# Minibinder variants against Parvularculaceae dihydrofolate reductase

Target, dihydrofolate reductase from Parvularculaceae (possibly one domain of it): MIDRQTNIRLAIVVAMARNYVIGKDDGLPWQLPDDLKWFRQVTMGKPIIMGRVTFDSIGKALPGRDNIVISRNNDFQEGNVTVAGDMEDAIAIAEAFAIARDVNEIAIIGGAQIYAEALPNVSRLYLTEIDADIEGDTFFPTFSMDEWDRSVAQEITSDDRNQYAARMLTLDRKA

Starting binder, a 64-residue minibinder: MKKRKITAEEFIEYFKDAIEEFGLDLDDVKEGYKRYSKRRNITDEEDLKKSYNFVERLYYLTKD

Predicted complex (target, then binder):
């Protein structure tokens, strides 16, 4: 029997403005179709963890991904999602899904409270850095870029479809 | 002035050209709208305009 050890990485996927805004009025305060394509590319085939507000904002379970929704409300039920009572339970469920799919990454997709709870334990950020200050009411938690090695995966120029220029970064936590 | 929440059917009629252009399943749009609107009161055309991101999200996040 061959002993295979698979380390399952916990990652955050987020798009944020220069002023750390990630949302306004339970939605995105920008139109960036290419960021939505990047989000899909990064999350497809993986377990995804989100809060109840983010699930309601998206509007349905995302196909091709194991959807895990953290809700402390016992009356929340959705047939196409798995409900977890807290982050620890969500991660355990996601790890089981990752093993079953033979993938080594779990994606945390928000919202702000979920990002704050997860950030100490993630080793990777898929960060879309939007080159603008944007008015909003929801923010990513403050973090130190010095703790992360960055690489640029893709760039968006502002045009008739993408409202702002942006860069898709992969941030790996320094050892 | 009397305001009521726009139904899923009214939402679909307003966005019907986008839904058809993107090839979205109508039953999926109905179900998604019900969840989306639980936290938002969409009661008139101005509120509908603010909801444009929902249809775009369904298209780009769920497209194969």
């Amino acid at each position: 029997m061959i002993d295979r050890q698979t380390n399952i990485r916990l990652a955050i996927v987020v798009a944020m403005a220069r002023n750390y805004v990630i949302g306004k009025d339970d939605g995105l305060p920008w139109q960036l179709p290419d960021d939505l394509k990047w989000f899909r590319q990064v999350t497809m085939g993986k377990p995804i963890i989100m809060g109840r507000v983010t699930f309601d904002s998206i509007g349905k379970a995302l196909p091709g991904r194991d959807n895990i929704v953290i809700s402390r409300n016992n009356d929340f039920q959705e047939g196409n999602v798995t409900v977890a009572g807290d982050m620890e339970d969500a991660i355990a469920i996601a790890e089981a899904f990752a093993i079953a799919r033979d993938v080594n990454e779990i994606a945390i997709i928000g919202g702000a409270q979920i990002y704050a709870e997860a950030l100490p334990n993630v080793s990777r950020l898929y960060l879309t850095e939007i080159d603008a200050d944007i008015e909003g009411d929801t923010f990513f938690p403050t973090f130190s870029m010095d703790e992360w090695d960055r690489s640029v995966a893709q760039e968006i120029t502002s045009d008739d479809r993408n409202q702002y220029a942006a860069r898709m970064l992969t941030l790996d936590r320094k050892a | 002035m009397k305001k009521r929440k726009i139904t899923a059917e009214e939402f679909i009629e307003y966005f019907k050209d986008a839904i058809e252009e993107f090839g979205l399943d109508l039953d999926d749009v109905k179900e998604g709208y019900k969840r989306y609107s639980k936290r938002r009161n969409i009661t008139d055309e101005e509120d509908l305009k603010k909801s444009y991101n929902f249809v775009e999200r369904l298209y780009y996040l769920t497209k194969d």

## The site

Dihydrofolate reductase makes tetrahydrofolate, which cells need for building nucleotides. The surface addressed here mixes three kinds of chemistry. The target's Asp25, Asp26, Asp56 and Glu78 are acidic, its Lys37, Arg52, Lys60 and Arg65 are basic, and its Leu28, Leu36, Phe39 and Ile58 are nonpolar.

The starting binder met this surface with helix 2, helix 3 and the loop between them. In helix 2, Asp28 formed a salt bridge with the target's Lys60, and Arg35 formed one with the target's Glu78. In the loop, Arg39 paired with the target's Asp26. In helix 3, Tyr60 and Leu61 lay against the target's Leu36 and its neighbors.

All structures and binding effects described here were computed, and none has been tested by experiment. Each variant was compared with the template, meaning the best design up to that point. Residues belong to the binder unless called the target's.

## Helix 3 near the target's Leu28 and Ser57

The first variant carried Phe54Leu. Phe54, in helix 3, made only light contact with the target's Ser57, Ile58 and Gly59. Computed binding went down sharply, and the template was kept. The model gave no reliable placement for the variant, so Leu54's contacts could not be read. Phe54's slight contacts do not explain so large a drop.

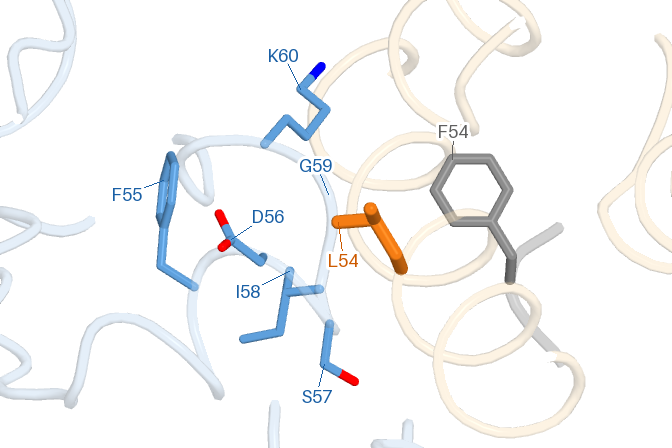
Phe54Leu laid onto the earlier design's pose, with the old side chain in gray, the new one in orange and target residues, including Ser57, Ile58 and Gly59, in blue. Only one of the repeated predictions is pictured each time, with dashes for its possible hydrogen bonds; the text counts only contacts that most of the models share.

The next variant combined Asn53Gln/Arg57Asn, also in helix 3. Asn53 had brushed the target's Leu28, Trp30 and Gln31, while Arg57 lay against the target's Leu28 and hydrogen-bonded to the backbone of its Ser57. This variant came out ahead in the prediction and became the template. Gln53 now hydrogen-bonded to the backbone of the target's Leu28 and Trp30, perhaps because its side chain is longer. Asn57 kept only slight contact with the target's Leu36 and Ser57. Elsewhere, Lys38 gained a salt bridge with the target's Asp56. The two substitutions were not separated.

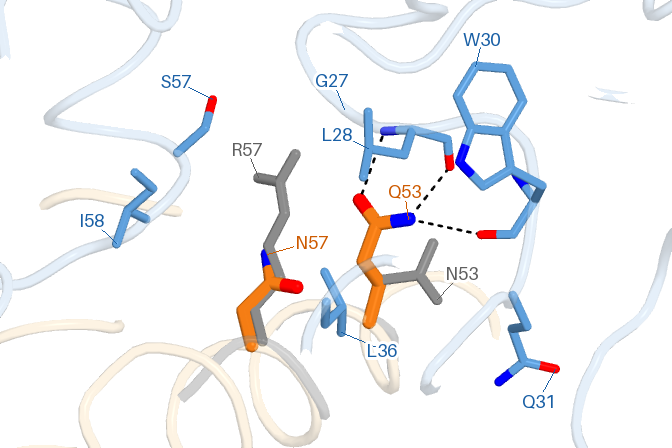
Asn53Gln/Arg57Asn beside the target's Leu28, Trp30, Gln31 and Ser57.

## Helix 3 from Phe54 to Leu61

Lys2Ser/Leu61Val came next. Lys2, in a loop, had no lasting contact with the target. Leu61, in helix 3, lay against the target's Leu36 and Phe39, and its backbone hydrogen-bonded to the target's Arg65. The pair was expected to reduce affinity greatly, so the template stood. No dependable pose was obtained. Valine's smaller side chain may have filled the nonpolar contact less well, though Lys2Ser was changed too.

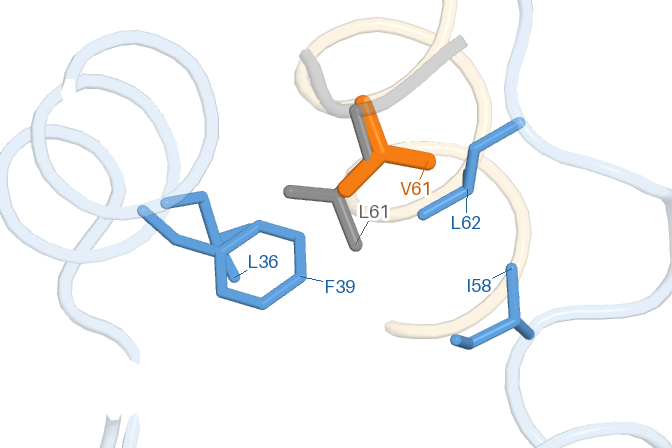
Leu61Val from the double variant, near the target's Leu36, Phe39, Ile58 and Leu62.

Lys34Glu/Leu61Val paired the same valine with a charge reversal in helix 2, at a lysine that had no lasting target contact. The predicted effect was strongly negative, and the template did not change. Again the binder could not be placed reliably. The smaller valine remained a plausible cause, but the pair could not show what Lys34Glu did.

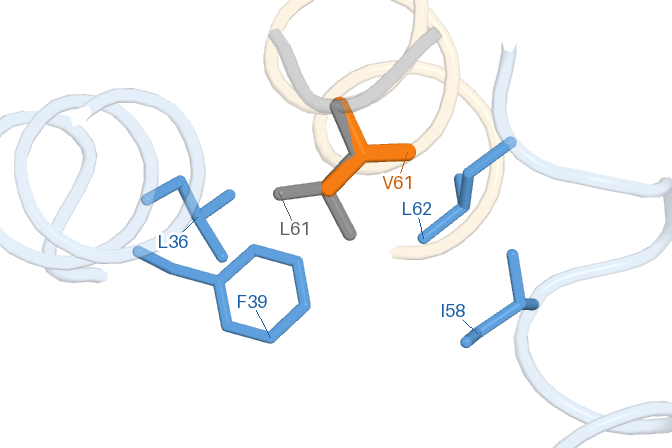
Leu61Val from the variant with Lys34Glu, near the target's Leu36, Phe39, Ile58 and Leu62.

Phe54Leu was then tried on the newer template, where Phe54 still only grazed the target's Ser57, Ile58 and Gly59. Once more it fell far behind in the prediction and was not carried forward. With no trustworthy pose, the contacts offered no explanation.

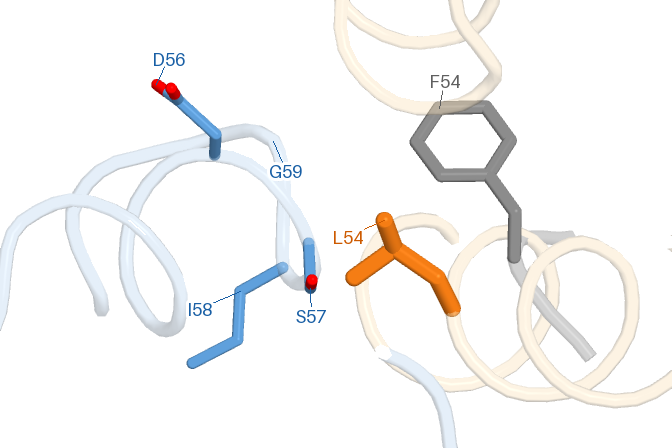
Phe54Leu on the newer template, laid onto the earlier design's pose near the target's Asp56, Ser57, Ile58 and Gly59.

Leu61Val was also made alone, replacing the leucine that touched the target's Leu36 and Phe39. Computed binding dropped steeply, leaving the template in place. The variant's pose was not reliable enough to read, but this time the valine was the only change. Lost nonpolar bulk is the likeliest reason.

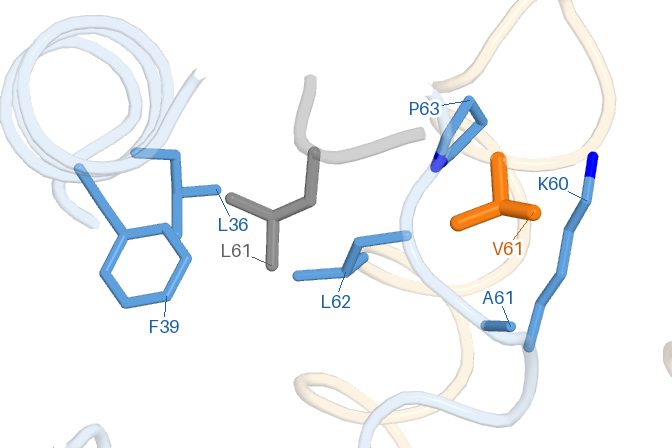
Leu61Val alone, laid onto the earlier design's pose near the target's Leu36, Phe39 and Leu62.

Arg39His/Phe54Leu joined a loop position to helix 3. Arg39 formed a salt bridge with the target's Asp56 and lay against its Val53, with the target's Arg52 close by; Phe54 made its usual light contacts. The variant was expected to bind much more weakly, and the template was retained. It had no reliable pose. Histidine is often uncharged and may have paired less well with the aspartate, but Phe54Leu had already done badly alone on this template.

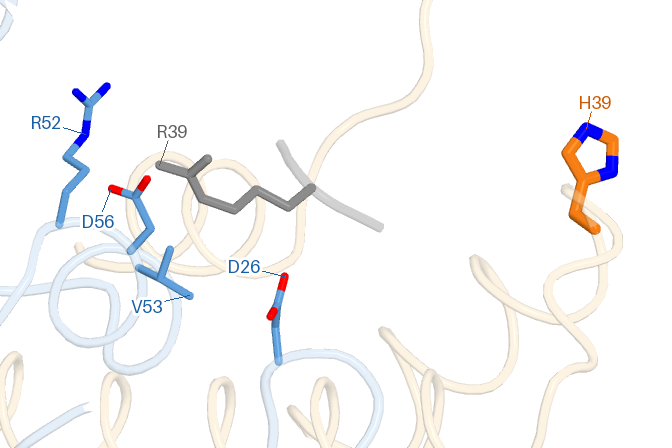
Arg39His from the double variant, laid onto the earlier design's pose near the target's Asp26, Arg52, Val53 and Asp56.

Phe54Ser/Glu56Trp changed two helix 3 positions. Phe54 touched the target's Ser57, Ile58 and Gly59 lightly, and Glu56 lay against its Leu36. The predicted effect was heavily negative, so neither substitution was kept. The new contacts could not be established. Either the small, polar serine or the bulky tryptophan could have been at fault.

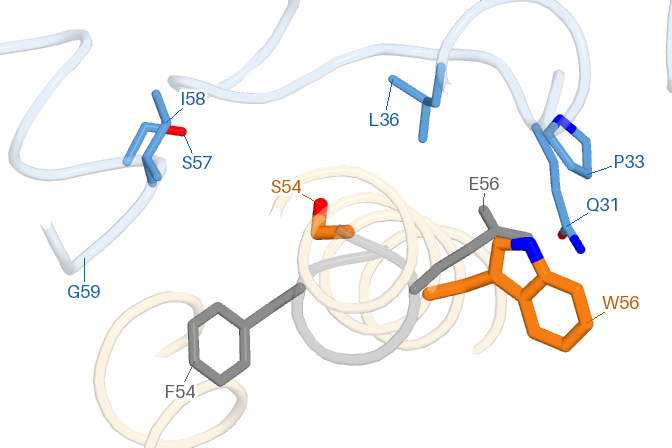
Phe54Ser/Glu56Trp near the target's Gln31, Pro33, Leu36, Ser57, Ile58 and Gly59.

## A loop position away from the target

Asp44Ser replaced a loop aspartate that had no lasting contact with the target. The variant was expected to enhance affinity, and it became the template. Ser44 made no lasting contact either, so the interface does not explain the gain.

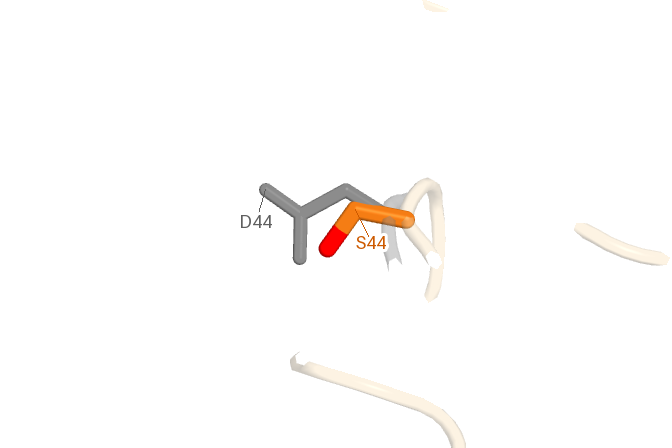
Asp44Ser, with no target residue close enough to be drawn.

## Helix 2 facing the target's Asp56 and Lys60

Glu31Lys/Leu61Val was built on that template. Glu31, in helix 2, just reached the target's Gly59, while Leu61 lay against the target's Leu36, Phe39 and Ile58. Computed binding went down by a large margin, and the template held. Here the pose was readable: Lys31 had no lasting contact, and Val61 kept the target's Leu36 and Phe39 but exchanged Ile58 for Leu62. Its backbone bond to the target's Arg65 survived, while Lys38 lost its salt bridge with the target's Asp56. That lost charge pairing may have contributed, alongside the smaller valine.

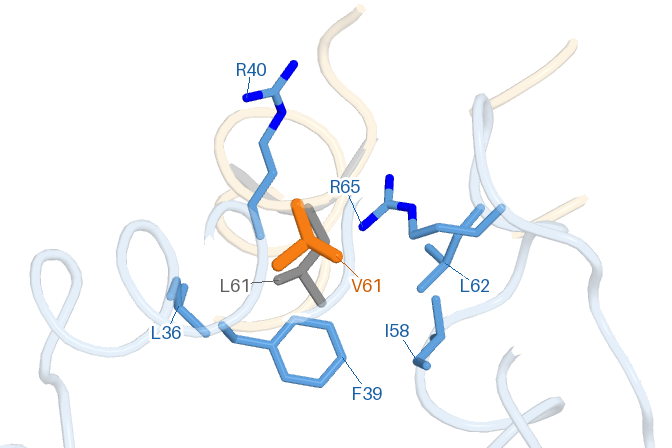
Leu61Val from the variant with Glu31Lys, near the target's Leu36, Phe39, Ile58, Leu62 and Arg65.

Asp28Leu/Tyr36Ser altered two helix 2 positions. Asp28 held its salt bridge with the target's Lys60; Tyr36 shared a backbone-to-backbone hydrogen bond with the target's Asp56 and lay against its Ser57. The prediction put this variant far behind, and the template stayed. No reliable pose emerged. Leucine cannot form Asp28's salt bridge, a likely part of the loss, though the effect of Tyr36Ser was not isolated.

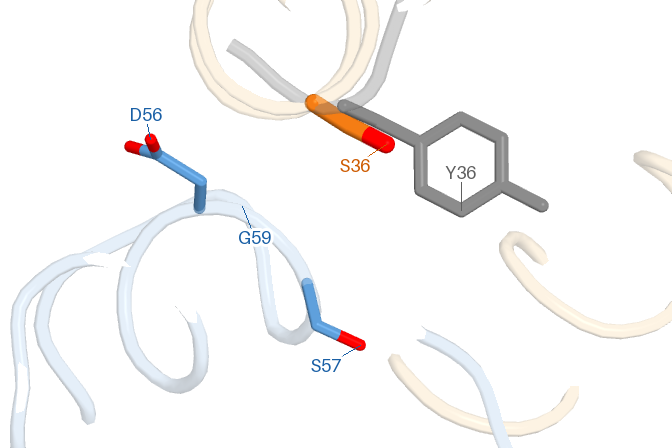
Tyr36Ser from the variant with Asp28Leu, near the target's Asp56, Ser57 and Gly59.

Gly32Leu/Tyr36Arg tested position 36 again, together with a glycine that only skimmed the target's Gly59. Affinity was predicted to fall greatly, and the template was unchanged. Leu32 lightly touched the target's Ser57 and Gly59, and Arg36 its Asp25 and Asp26. Arg35 and Arg40 gained salt bridges with the target's Asp56 and Asp26, but Lys38 lost its own with Asp56. Losing Tyr36's contacts may have outweighed the new charge pairs.

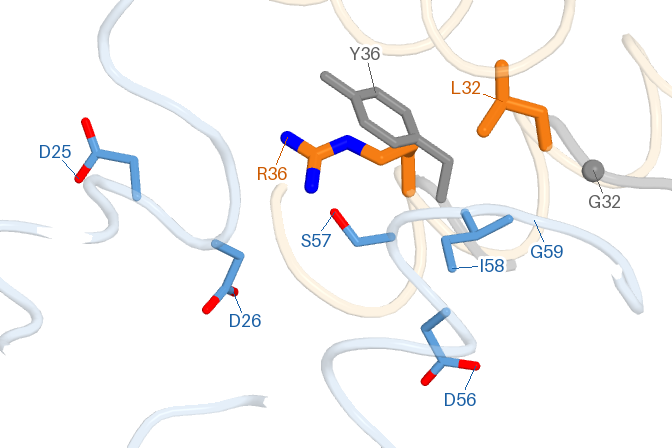
Gly32Leu/Tyr36Arg near the target's Asp25, Asp26, Asp56, Ser57 and Gly59.

Glu31Lys was next made alone, at the residue that slightly touched the target's Gly59. It came out plainly behind in the prediction and was set aside. Lys31 had no lasting contact, and Arg35 no longer lay against the target's Asp56. Added positive charge near Arg35 may have disturbed it, but that is uncertain.

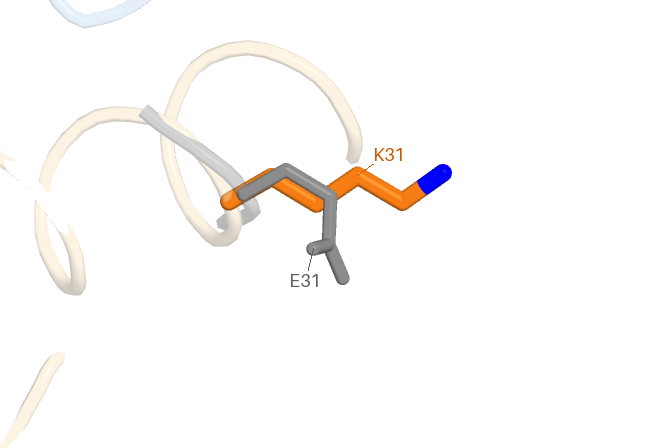
Glu31Lys alone, with no target residue close enough to be drawn.

## Positions 34, 54 and 56

Lys34Glu/Phe54Leu brought together a helix 2 lysine without lasting target contact and the helix 3 phenylalanine that lightly met the target's Ser57, Ile58 and Gly59. The predicted effect was positive, and this variant became the template. Glu34 still touched nothing steadily, and Leu54 grazed the target's Ile58 and Gly59. Asn57 gained a hydrogen bond to the backbone of the target's Ser57, while Gln53 lost its bond to the backbone of Leu28. Leu54 was therefore not unworkable in every setting, but whether Lys34Glu or the altered template made the difference is unknown.

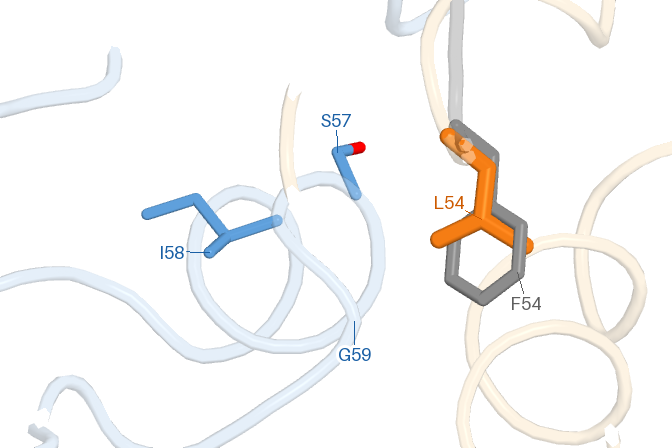
Phe54Leu from the variant with Lys34Glu, near the target's Ser57, Ile58 and Gly59.

Glu56Gln removed a negative charge from helix 3, where Glu56 lightly touched the target's Gln31, Pro33 and Leu36. Computed binding was essentially unchanged, and the template was kept. Gln56 made the same light contacts, which may be why the charge mattered little.

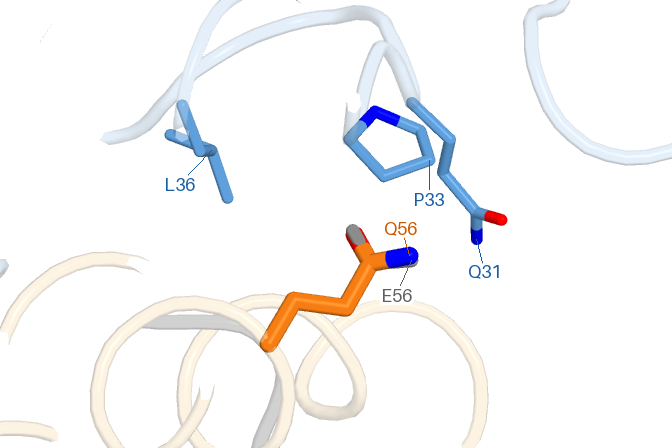
Glu56Gln near the target's Gln31, Pro33 and Leu36.

## The basic loop and the edge of helix 3

Lys38Arg/Arg40Tyr changed the end of helix 2 and the loop after it. Lys38 paired with the target's Asp56 despite the nearby Arg52; Arg40 hydrogen-bonded to the target's Ser57 and to the backbone of its Asp26. The variant was expected to reduce affinity, and the template remained. Arg38 preserved the salt bridge, while Tyr40 lay against the target's Asp25 and Asp26 without Arg40's hydrogen bonds. Their loss, and that of a positive charge beside two aspartates, may explain the decline.

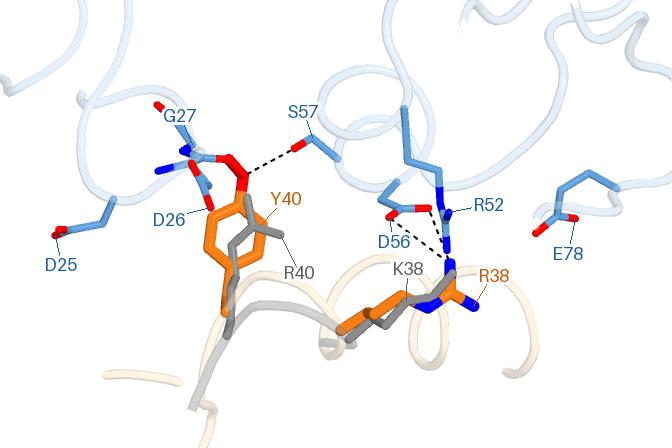
Lys38Arg/Arg40Tyr near the target's Asp25, Asp26, Arg52, Asp56 and Ser57.

Glu56Asp kept the negative charge at position 56 but shortened the side chain that grazed the target's Gln31, Pro33 and Leu36. The prediction showed no real difference, and the template was not replaced. Asp56 of the binder still brushed the target's Pro33 and Leu36, consistent with a minor role for this side chain.

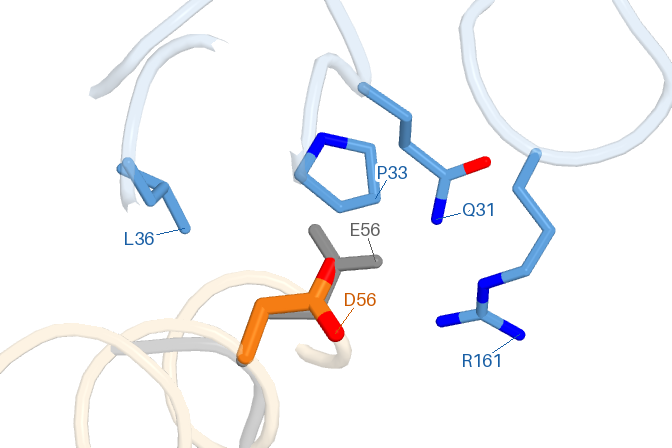
Glu56Asp near the target's Gln31, Pro33, Leu36 and Arg161.

The overall best design was the template with Lys34Glu, Asp44Ser, Asn53Gln, Phe54Leu and Arg57Asn. Its computed binding was far better than that of the starting binder.

Final binder: MKKRKITAEEFIEYFKDAIEEFGLDLDDVKEGYERYSKRRNITSEEDLKKSYQLVENLYYLTKD

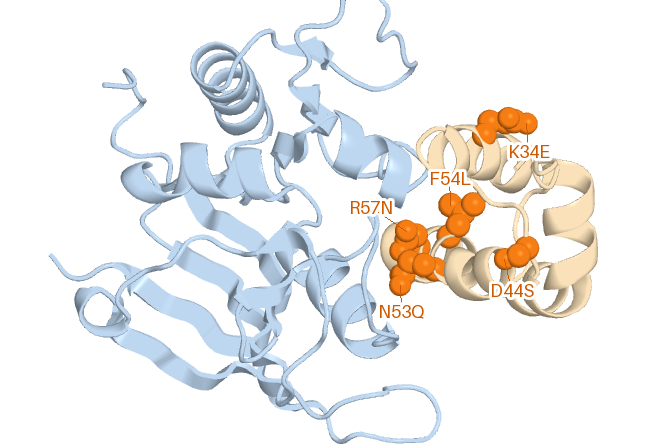
The whole final complex, with the target in pale blue, the binder in pale orange and the side chains that differ from the start as orange spheres.

## What this target wants from a binder

The predictions most clearly favor leucine at position 61, against the target's Leu36, Phe39 and Ile58. Valine fell far behind there every time, including alone.

Charges should be matched. The models favor an acid at 28 for the target's Lys60, and basic residues at 35, 38, 39 and 40 for its acidic patches. The support is partly structural, because changes at 28, 38, 39 and 40 were tested only in pairs and Arg35 was never changed. Tyr36 also looks worth keeping, although both of its replacements came with a second substitution. Lysine at 31 is best avoided.

Polar Gln53 and Asn57 suited the region around the target's Leu28 and Ser57 as a pair. Position 56 tolerated glutamine and aspartate; tryptophan there remains unresolved. Leucine at 54 depended on its setting, so it should be judged together with the rest of the design. Serine at 44 helped without touching the target, a reminder that contacts alone do not account for every predicted gain.